Interviewer: We start with a 77-residue minibinder against a HipA N-terminal domain-containing protein from Pseudomonadota.

The target sequence is: MGTLRVWMNGVEVALWDDVRNGSSRLSYVSQWVSSPQSRPLSLSLPLLPEGESHRGNVVNDYFDNLLPDNVTIRNRIRDRFATRSSDTFDLLEAIGRDCVGAVQLLPPAHPPGDVQQIPAV

The starting design is: GREELVKRFEELLKEQNERFLKREGSPPFKGVDAEEFLKRVESKEVLEDVAIMMSLFPGADGEEAFKLMDEIWEELQ

Computed backbone of the complex, before any changes:
């Protein structure tokens, strides 16, 4: 079980909680919901008031679509970062800063950063 | 050989930059010359991270990216 903060273009928009038994939960941050620039992460995840959340497969599917489907590639990511498993939350906890688009996934204590371009050599 | 690997890497860099052109800011591999980048690679982890980045797009050929990075690493040994 764990939590990742969802950042979009440097602005925190939501919290993603990986609850045991596949009961993942996504809650939009009230500051984002009240923002004039607010928009949902996906058409399947419309904005909700503070205290309300999306749960279950609709949440899991959104985040799973940020990762490759290929099991071999997931295992390469798992091995590269020594993640607990190749499950979506564990992989995105390690690489969520580099997710496609303007979305970043960061641990609660981690400050936001630029999307990683090419690694420094 | 090496020339073929460099050509394949150049093609992947181009594809990734084209996919990122729509983003505010810069493409992830903007201004990266494939041969000059490969001269500076000092660890397998750098190539792994490149392959992971290339795998994070819809329609990206993540298998080709990892295959290429593996072949490049073997060539650099």
């Amino acid at each position: 079980m764990g939590t990742l903060r969802v950042w979009m273009n440097g602005v925190e928009v939501a919290l993603w909680d990986d609850v045991r038994n596949g009961s993942s939960r996504l809650s939009y941050v009230s500051q984002w919901v009240s923002s004039p620039q607010s928009r949902p992460l996906s058409l399947s995840l419309p904005l909700l008031p503070e205290g309300e959340s999306h749960r279950g497969n609709v949440v899991n599917d959104y985040f799973d679509n940020l990762l490759p489907d290929n099991v071999t590639i997931r295992n390469r990511i798992r091995d590269r970062f020594a993640t607990r498993s190749s499950d979506t939350f564990d992989l995105l906890e390690a690489i969520g800063r580099d997710c496609v688009g303007a979305v970043q996934l960061l641990p609660p204590a981690h400050p936001p950063g630029d999307v990683q371009q090419i690694p420094a050599v | 050989g090496r020339e073929e690997l460099v050509k394949r890497f150049e093609e992947l860099l181009k594809e990734q930059n084209e996919r990122f052109l729509k983003r505010e800011g810069s493409p992830p591999f903007k201004g990266v010359d494939a041969e000059e980048f490969l001269k500076r690679v000092e660890s397998k982890e750098v190539l792994e991270d490149v392959a992971i980045m290339m795998s994070l797009f819809p329609g990206a050929d993540g298998e080709e990216a990892f295959k290429l990075m593996d072949e490049i690493w073997e060539e650099l040994q």

How does it sit?

Designer: The structures and the changes in binding are all computational predictions, with no measurement to confirm them. Binder helix 3 lies at the center, with I52 against target I77 and R80, M53 against target I118, and L56 against target I95 and D98. In the following loop, F57 and P58 cover target V100, while F66 in helix 4 rests on target I73 and R76. Binder E48 and D70 form salt bridges with target R76, and D49 forms one with target R80.

Interviewer: What does the first trial, A34P, do?

Designer: It is predicted to be harmless, with no real gain. Neither alanine nor proline at this helix 2 position keeps a contact with the target. Proline often fits at the start of a helix, which may be why it passes. The starting sequence remains the working design.

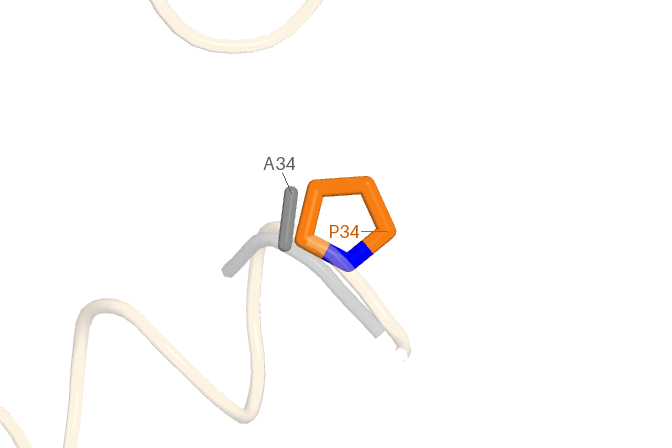
A34P is shown with the old side chain gray and the new one orange; target residues, blue in close-ups, are too distant to appear here. Each close-up shows one of several predicted models, with close polar atoms joined by dashes; the description keeps to bonds found in a majority of the models.

Interviewer: And R23L, in helix 1?

Designer: That swap is predicted to be tolerated, but it brings no benefit and is not kept. The arginine lies against target G101 and hydrogen-bonds to its backbone, whereas leucine only grazes target R39, G101 and A102. The hydrogen bond seems to contribute little.

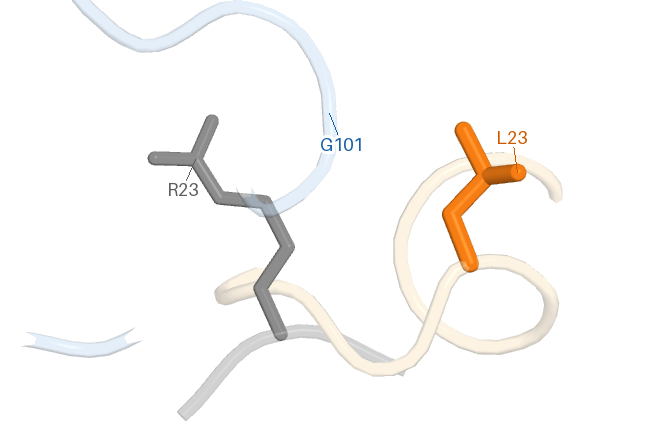
R23L is shown beside target G101, with the old binder laid onto the new pose.

Interviewer: What about E63L+K67A, in helix 4?

Designer: The pair is computed to be strongly favorable, and both swaps enter the working design. Binder E63 hydrogen-bonds to target N70, while leucine nestles against target N70, T72 and I73. Position 67 has no lasting contact either way. Covering the nonpolar parts of that patch with leucine is the likely explanation, though this trial does not separate the swaps.

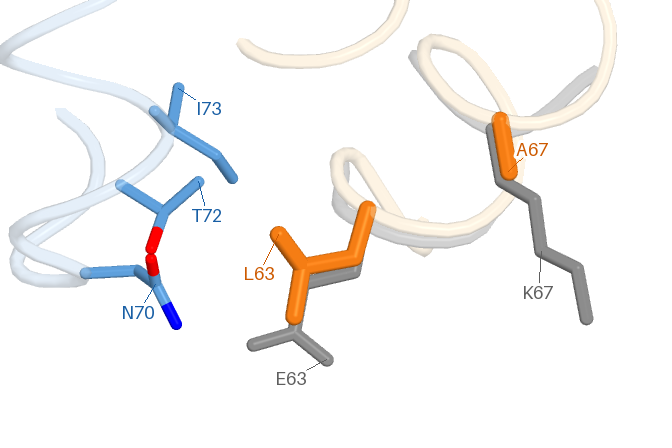
E63L+K67A is shown with target N70, T72 and I73.

Interviewer: How does V32F+L63E fare?

Designer: It is predicted to be harmful and is dropped. Binder position 63 trades its packing for the earlier hydrogen bond to target N70, and loop position 32 loses a faint contact with target I118. New contacts elsewhere, including a backbone hydrogen bond between binder A60 and target D69, do not compensate. Since binder A67 is still present, this hints that the leucine matters, but V32F may share the blame.

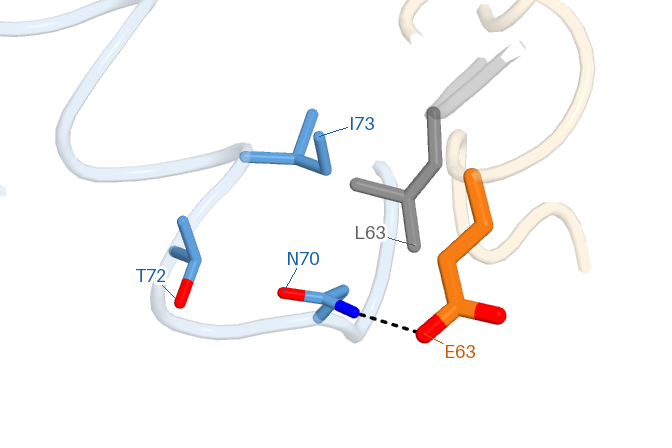
L63E is shown with target N70, T72 and I73.

Interviewer: What happens with E24L, in helix 1?

Designer: This one is computed to be unfavorable, so the glutamate stays. It brushes target G101, while leucine has no steady partner. Binder S55 and L56 even gain packing on target I73 and P68, respectively, so the contacts do not explain the result.

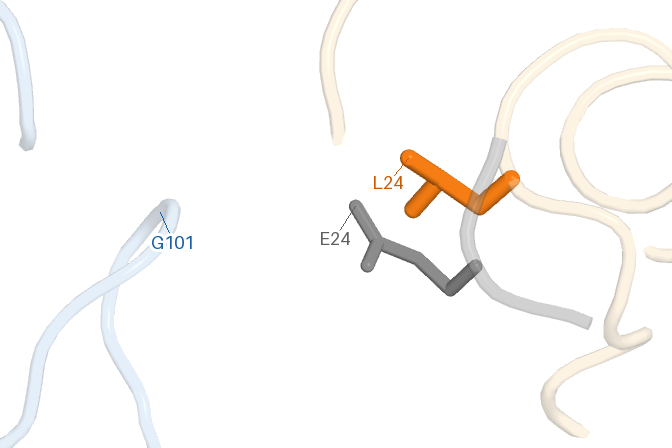
E24L is shown with target G101.

Interviewer: And E45K, in helix 3?

Designer: It is predicted to be severely damaging and is discarded. Binder E45 lies against target R80, and with lysine the binder cannot be placed reliably. A plausible cause is repulsion from putting a positive charge beside that arginine.

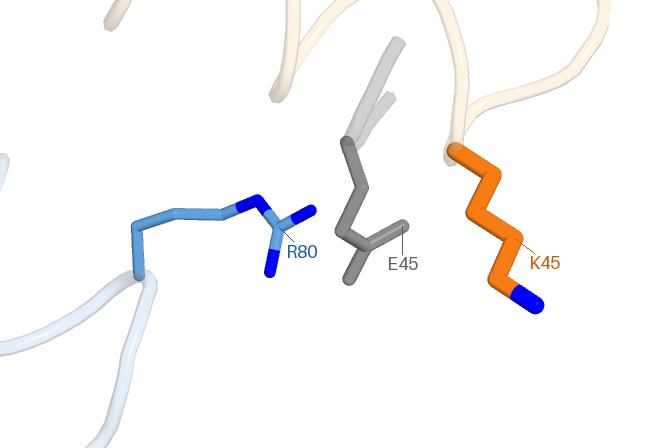
E45K is shown near target R80, with the variant laid onto the earlier design's pose.

Interviewer: What comes of V32T+S55A?

Designer: Together they are predicted to be tolerated, without an advantage, and the working design stands. Binder position 32 goes from grazing target I118 to resting on target V121, which binder R40 stops packing against. In helix 3, S55 skims target P68 and I73, while alanine settles onto I73. These small shifts may cancel or simply matter little.

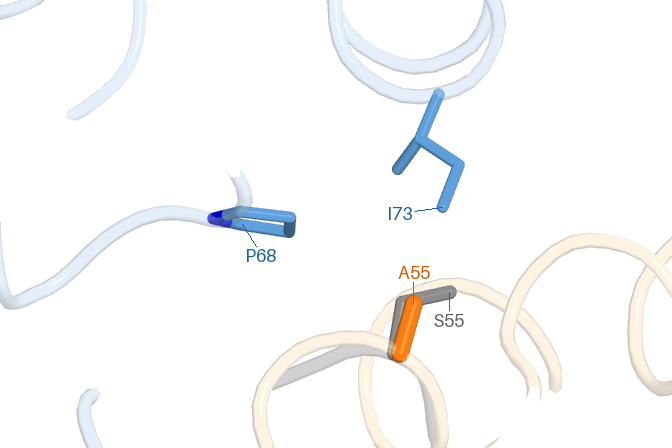
S55A is shown with target P68 and I73.

Interviewer: How about G62F+L63W, in helix 4?

Designer: That combination is computed to be highly unfavorable and is set aside. In the working design, G62 just reaches target I73 and L63 fits against target N70, T72 and I73. The variant has no dependable binding arrangement. Adjacent aromatic side chains may overcrowd the spot, though either swap could be responsible.

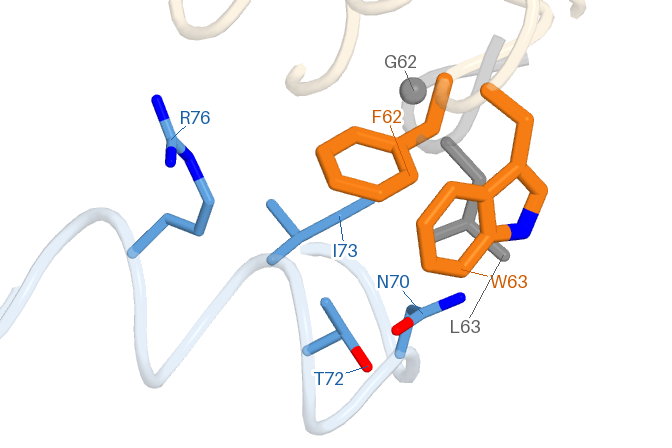
G62F+L63W is shown with target N70, T72, I73 and R76.

Interviewer: What does V32A do on its own?

Designer: It is predicted to be helpful and joins the working design. Valine's glancing contact with target I118 gives way to alanine packing on target V121. Binder F9, L13 and F29 also gather around V121 as binder R40 loses its packing there, and binder K44 is no longer close to the like-charged target R76. The smaller side chain may make room for a hydrophobic cradle around V121, which threonine and phenylalanine do not produce in their trials.

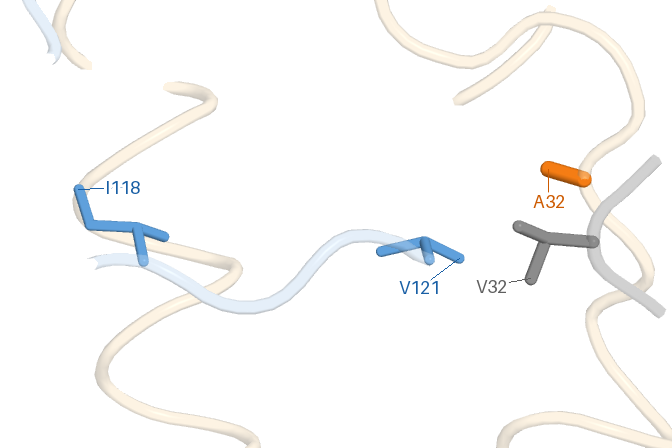
V32A is shown with target I118 and V121.

Interviewer: And F29V+L56Y?

Designer: The pair is predicted to be very harmful, and neither swap is kept. Binder F29, in a loop, contacts target V121, while L56 in helix 3 sits on target P68 and I95. After the swaps, no trustworthy placement emerges. Valine may leave a gap, or tyrosine may be too large for the leucine's site.

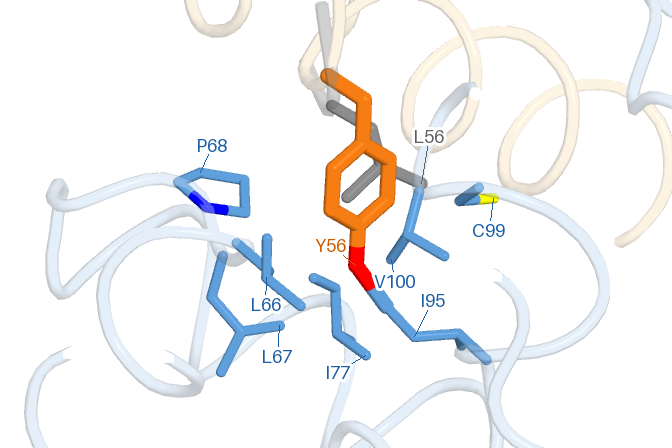
L56Y is shown among target L66, L67, P68, I77, I95, C99 and V100.

Interviewer: What is the effect of F57A?

Designer: It is predicted to be highly damaging, so the phenylalanine remains. Its ring reaches from the loop after helix 3 onto target V100, and alanine holds no contact. As a lone swap, this is good evidence that the modelled interface depends on that large hydrophobic side chain.

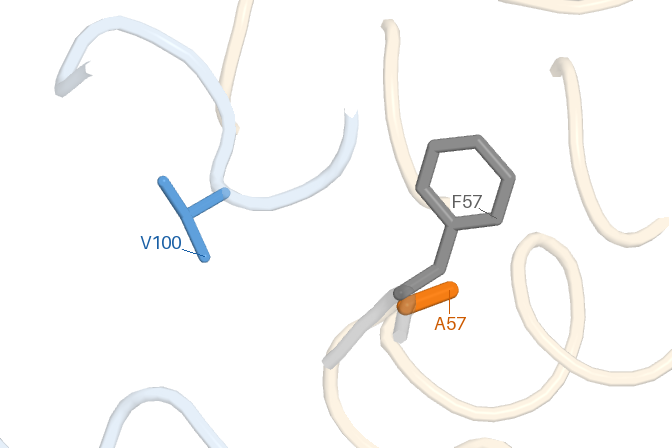
F57A is shown with target V100.

Interviewer: How does Q16L+A34P+M53N turn out?

Designer: The set is computed to be favorable, and all three swaps are carried forward. Binder position 16, in helix 1, has no steady contact before or after. P34 lightly touches target V121, and N53 in helix 3 lies against target I118 just as methionine does. Binder L56 gains contact with target D98, while F29 loses target V121. These contacts offer no clear explanation. A34P alone is neutral in the starting design, but no single swap can be credited here.

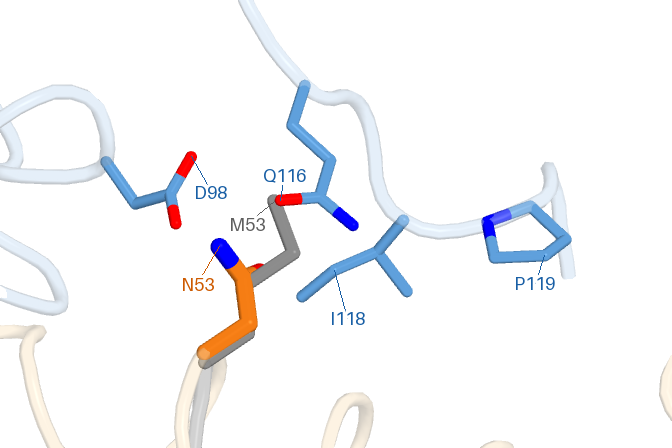
M53N is shown with target D98, Q116, I118 and P119.

Interviewer: What about E24W+L63Q?

Designer: Those swaps are computed to be strongly unfavorable and are left out. Tryptophan packs on target G101, which the glutamate only skims, but glutamine keeps target N70 and I73 without the leucine's contact to T72. Binder F9 and V50 also leave target V121, and L56 leaves target D98. A polar side chain may suit position 63 poorly, although the tryptophan could contribute.

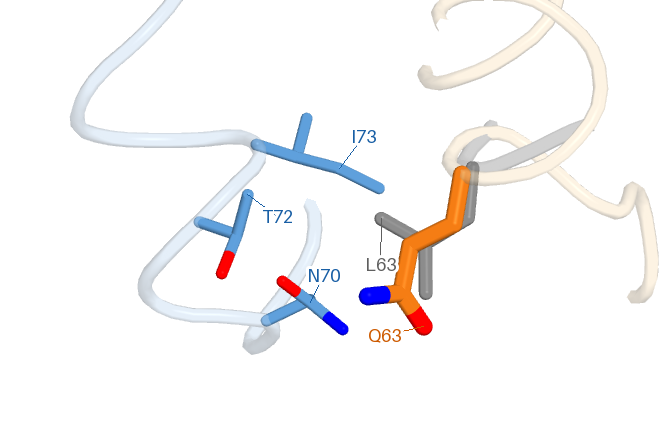
L63Q is shown with target N70, T72 and I73.

Interviewer: And R40N+L63A?

Designer: This is predicted to be very damaging, leaving the working design unchanged. Binder R40, in helix 2, hydrogen-bonds to the backbone of target A120, and the shorter asparagine loses that contact. Alanine at 63 scarcely reaches target N70 and I73, where leucine packs well. The binder shifts, with F9 and A32 coming off target V121 and N53 off target I118. Shortening both side chains probably loosens separate anchors.

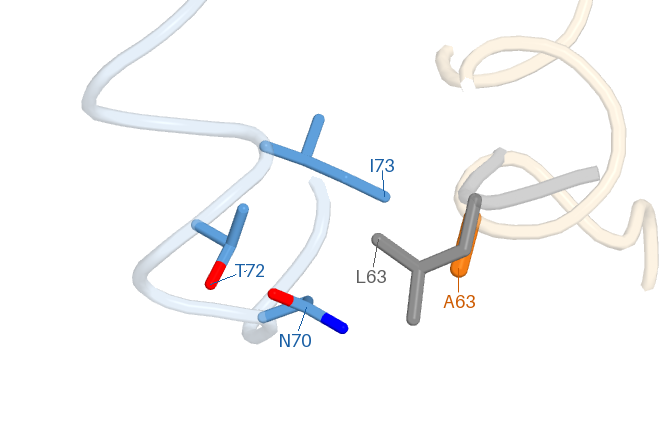
L63A is shown with target N70, T72 and I73.

Interviewer: Where does D33E+F66L lead?

Designer: It is predicted to be seriously harmful and is not adopted. Binder loop position 33 loses a slight contact with target V121. In helix 4, leucine still meets target I73 and R76, as phenylalanine does, yet binder F9, A32 and V50 all lose their packing on V121. A flat ring may support the arginine better than leucine can, or the loop swap may disturb the cradle.

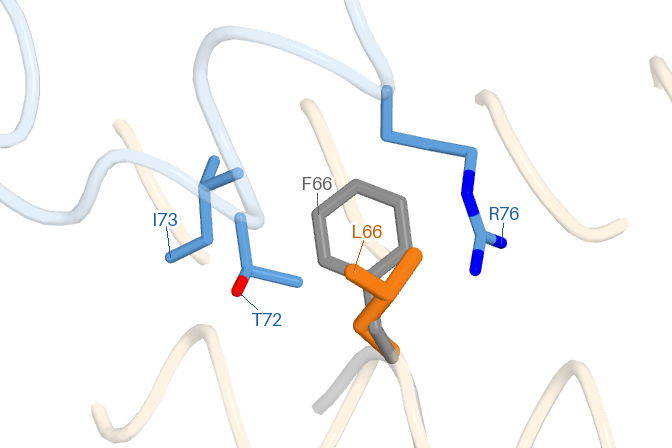
F66L is shown with target T72, I73 and R76.

Interviewer: What happens with V46M+V50W, in helix 3?

Designer: The pair is computed to be unfavorable and is dropped. Methionine loses the valine's light touch on target P119, while tryptophan keeps position 50 on target V121 and adds P119. Binder F20 gains target V100, and F29 and F57 gain target I118. The added contacts do not explain the decline, though the extra bulk may strain the fit.

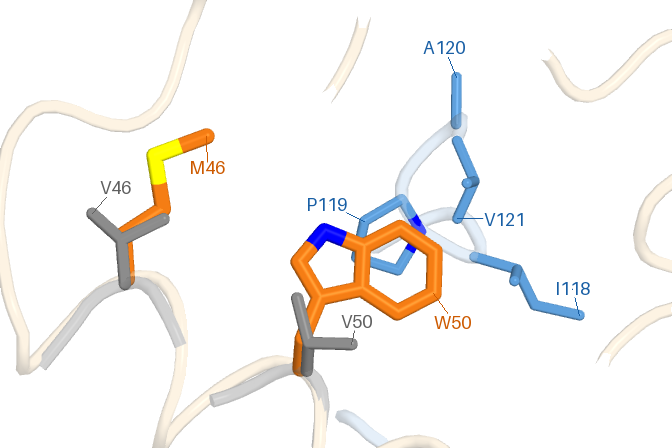
V46M+V50W is shown with target I118, P119, A120 and V121.

Interviewer: Which design is best overall?

Designer: The one carrying Q16L+V32A+A34P+M53N+E63L+K67A. Together these swaps are predicted to be highly advantageous over the start, and the interface is modelled with confidence.

Its sequence is: GREELVKRFEELLKELNERFLKREGSPPFKGADPEEFLKRVESKEVLEDVAINMSLFPGADGLEAFALMDEIWEELQ

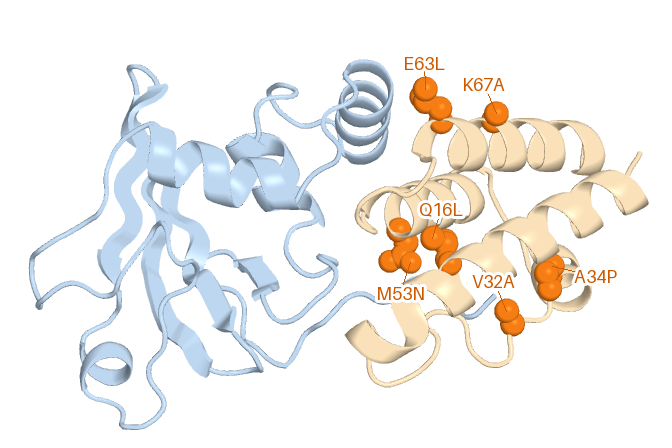
The whole final complex is shown with the target pale blue, the binder pale orange and the side chains that differ from the start as orange spheres.

Interviewer: So what does this target want from a binder?

Designer: The predictions favor well-sized hydrophobic side chains, with acidic ones facing the target's arginines. Single swaps support a large nonpolar residue like F57 on target V100, a small one like A32 beside target V121, and glutamate over lysine at binder position 45, by target R80. Combined swaps suggest leucine at binder position 63 for target N70, T72 and I73, and, less directly, leucine at 56 and phenylalanine at 66. In the final model, binder F9, L13, F37 and V50 also surround target V121, R40 holds the backbone of target A120, I52 lies on target I77, and E48, D49 and D70 supply salt bridges to target R76 and R80.

The predictions disfavor positive charge beside target R80 and trimming binder F57. Variants with a polar, tiny or very large residue at binder position 63 all fare worse, as do those adding aromatic bulk at 32, 50, 56 or 62, though each carries a second swap. Extra contacts alone do not ensure better predicted binding.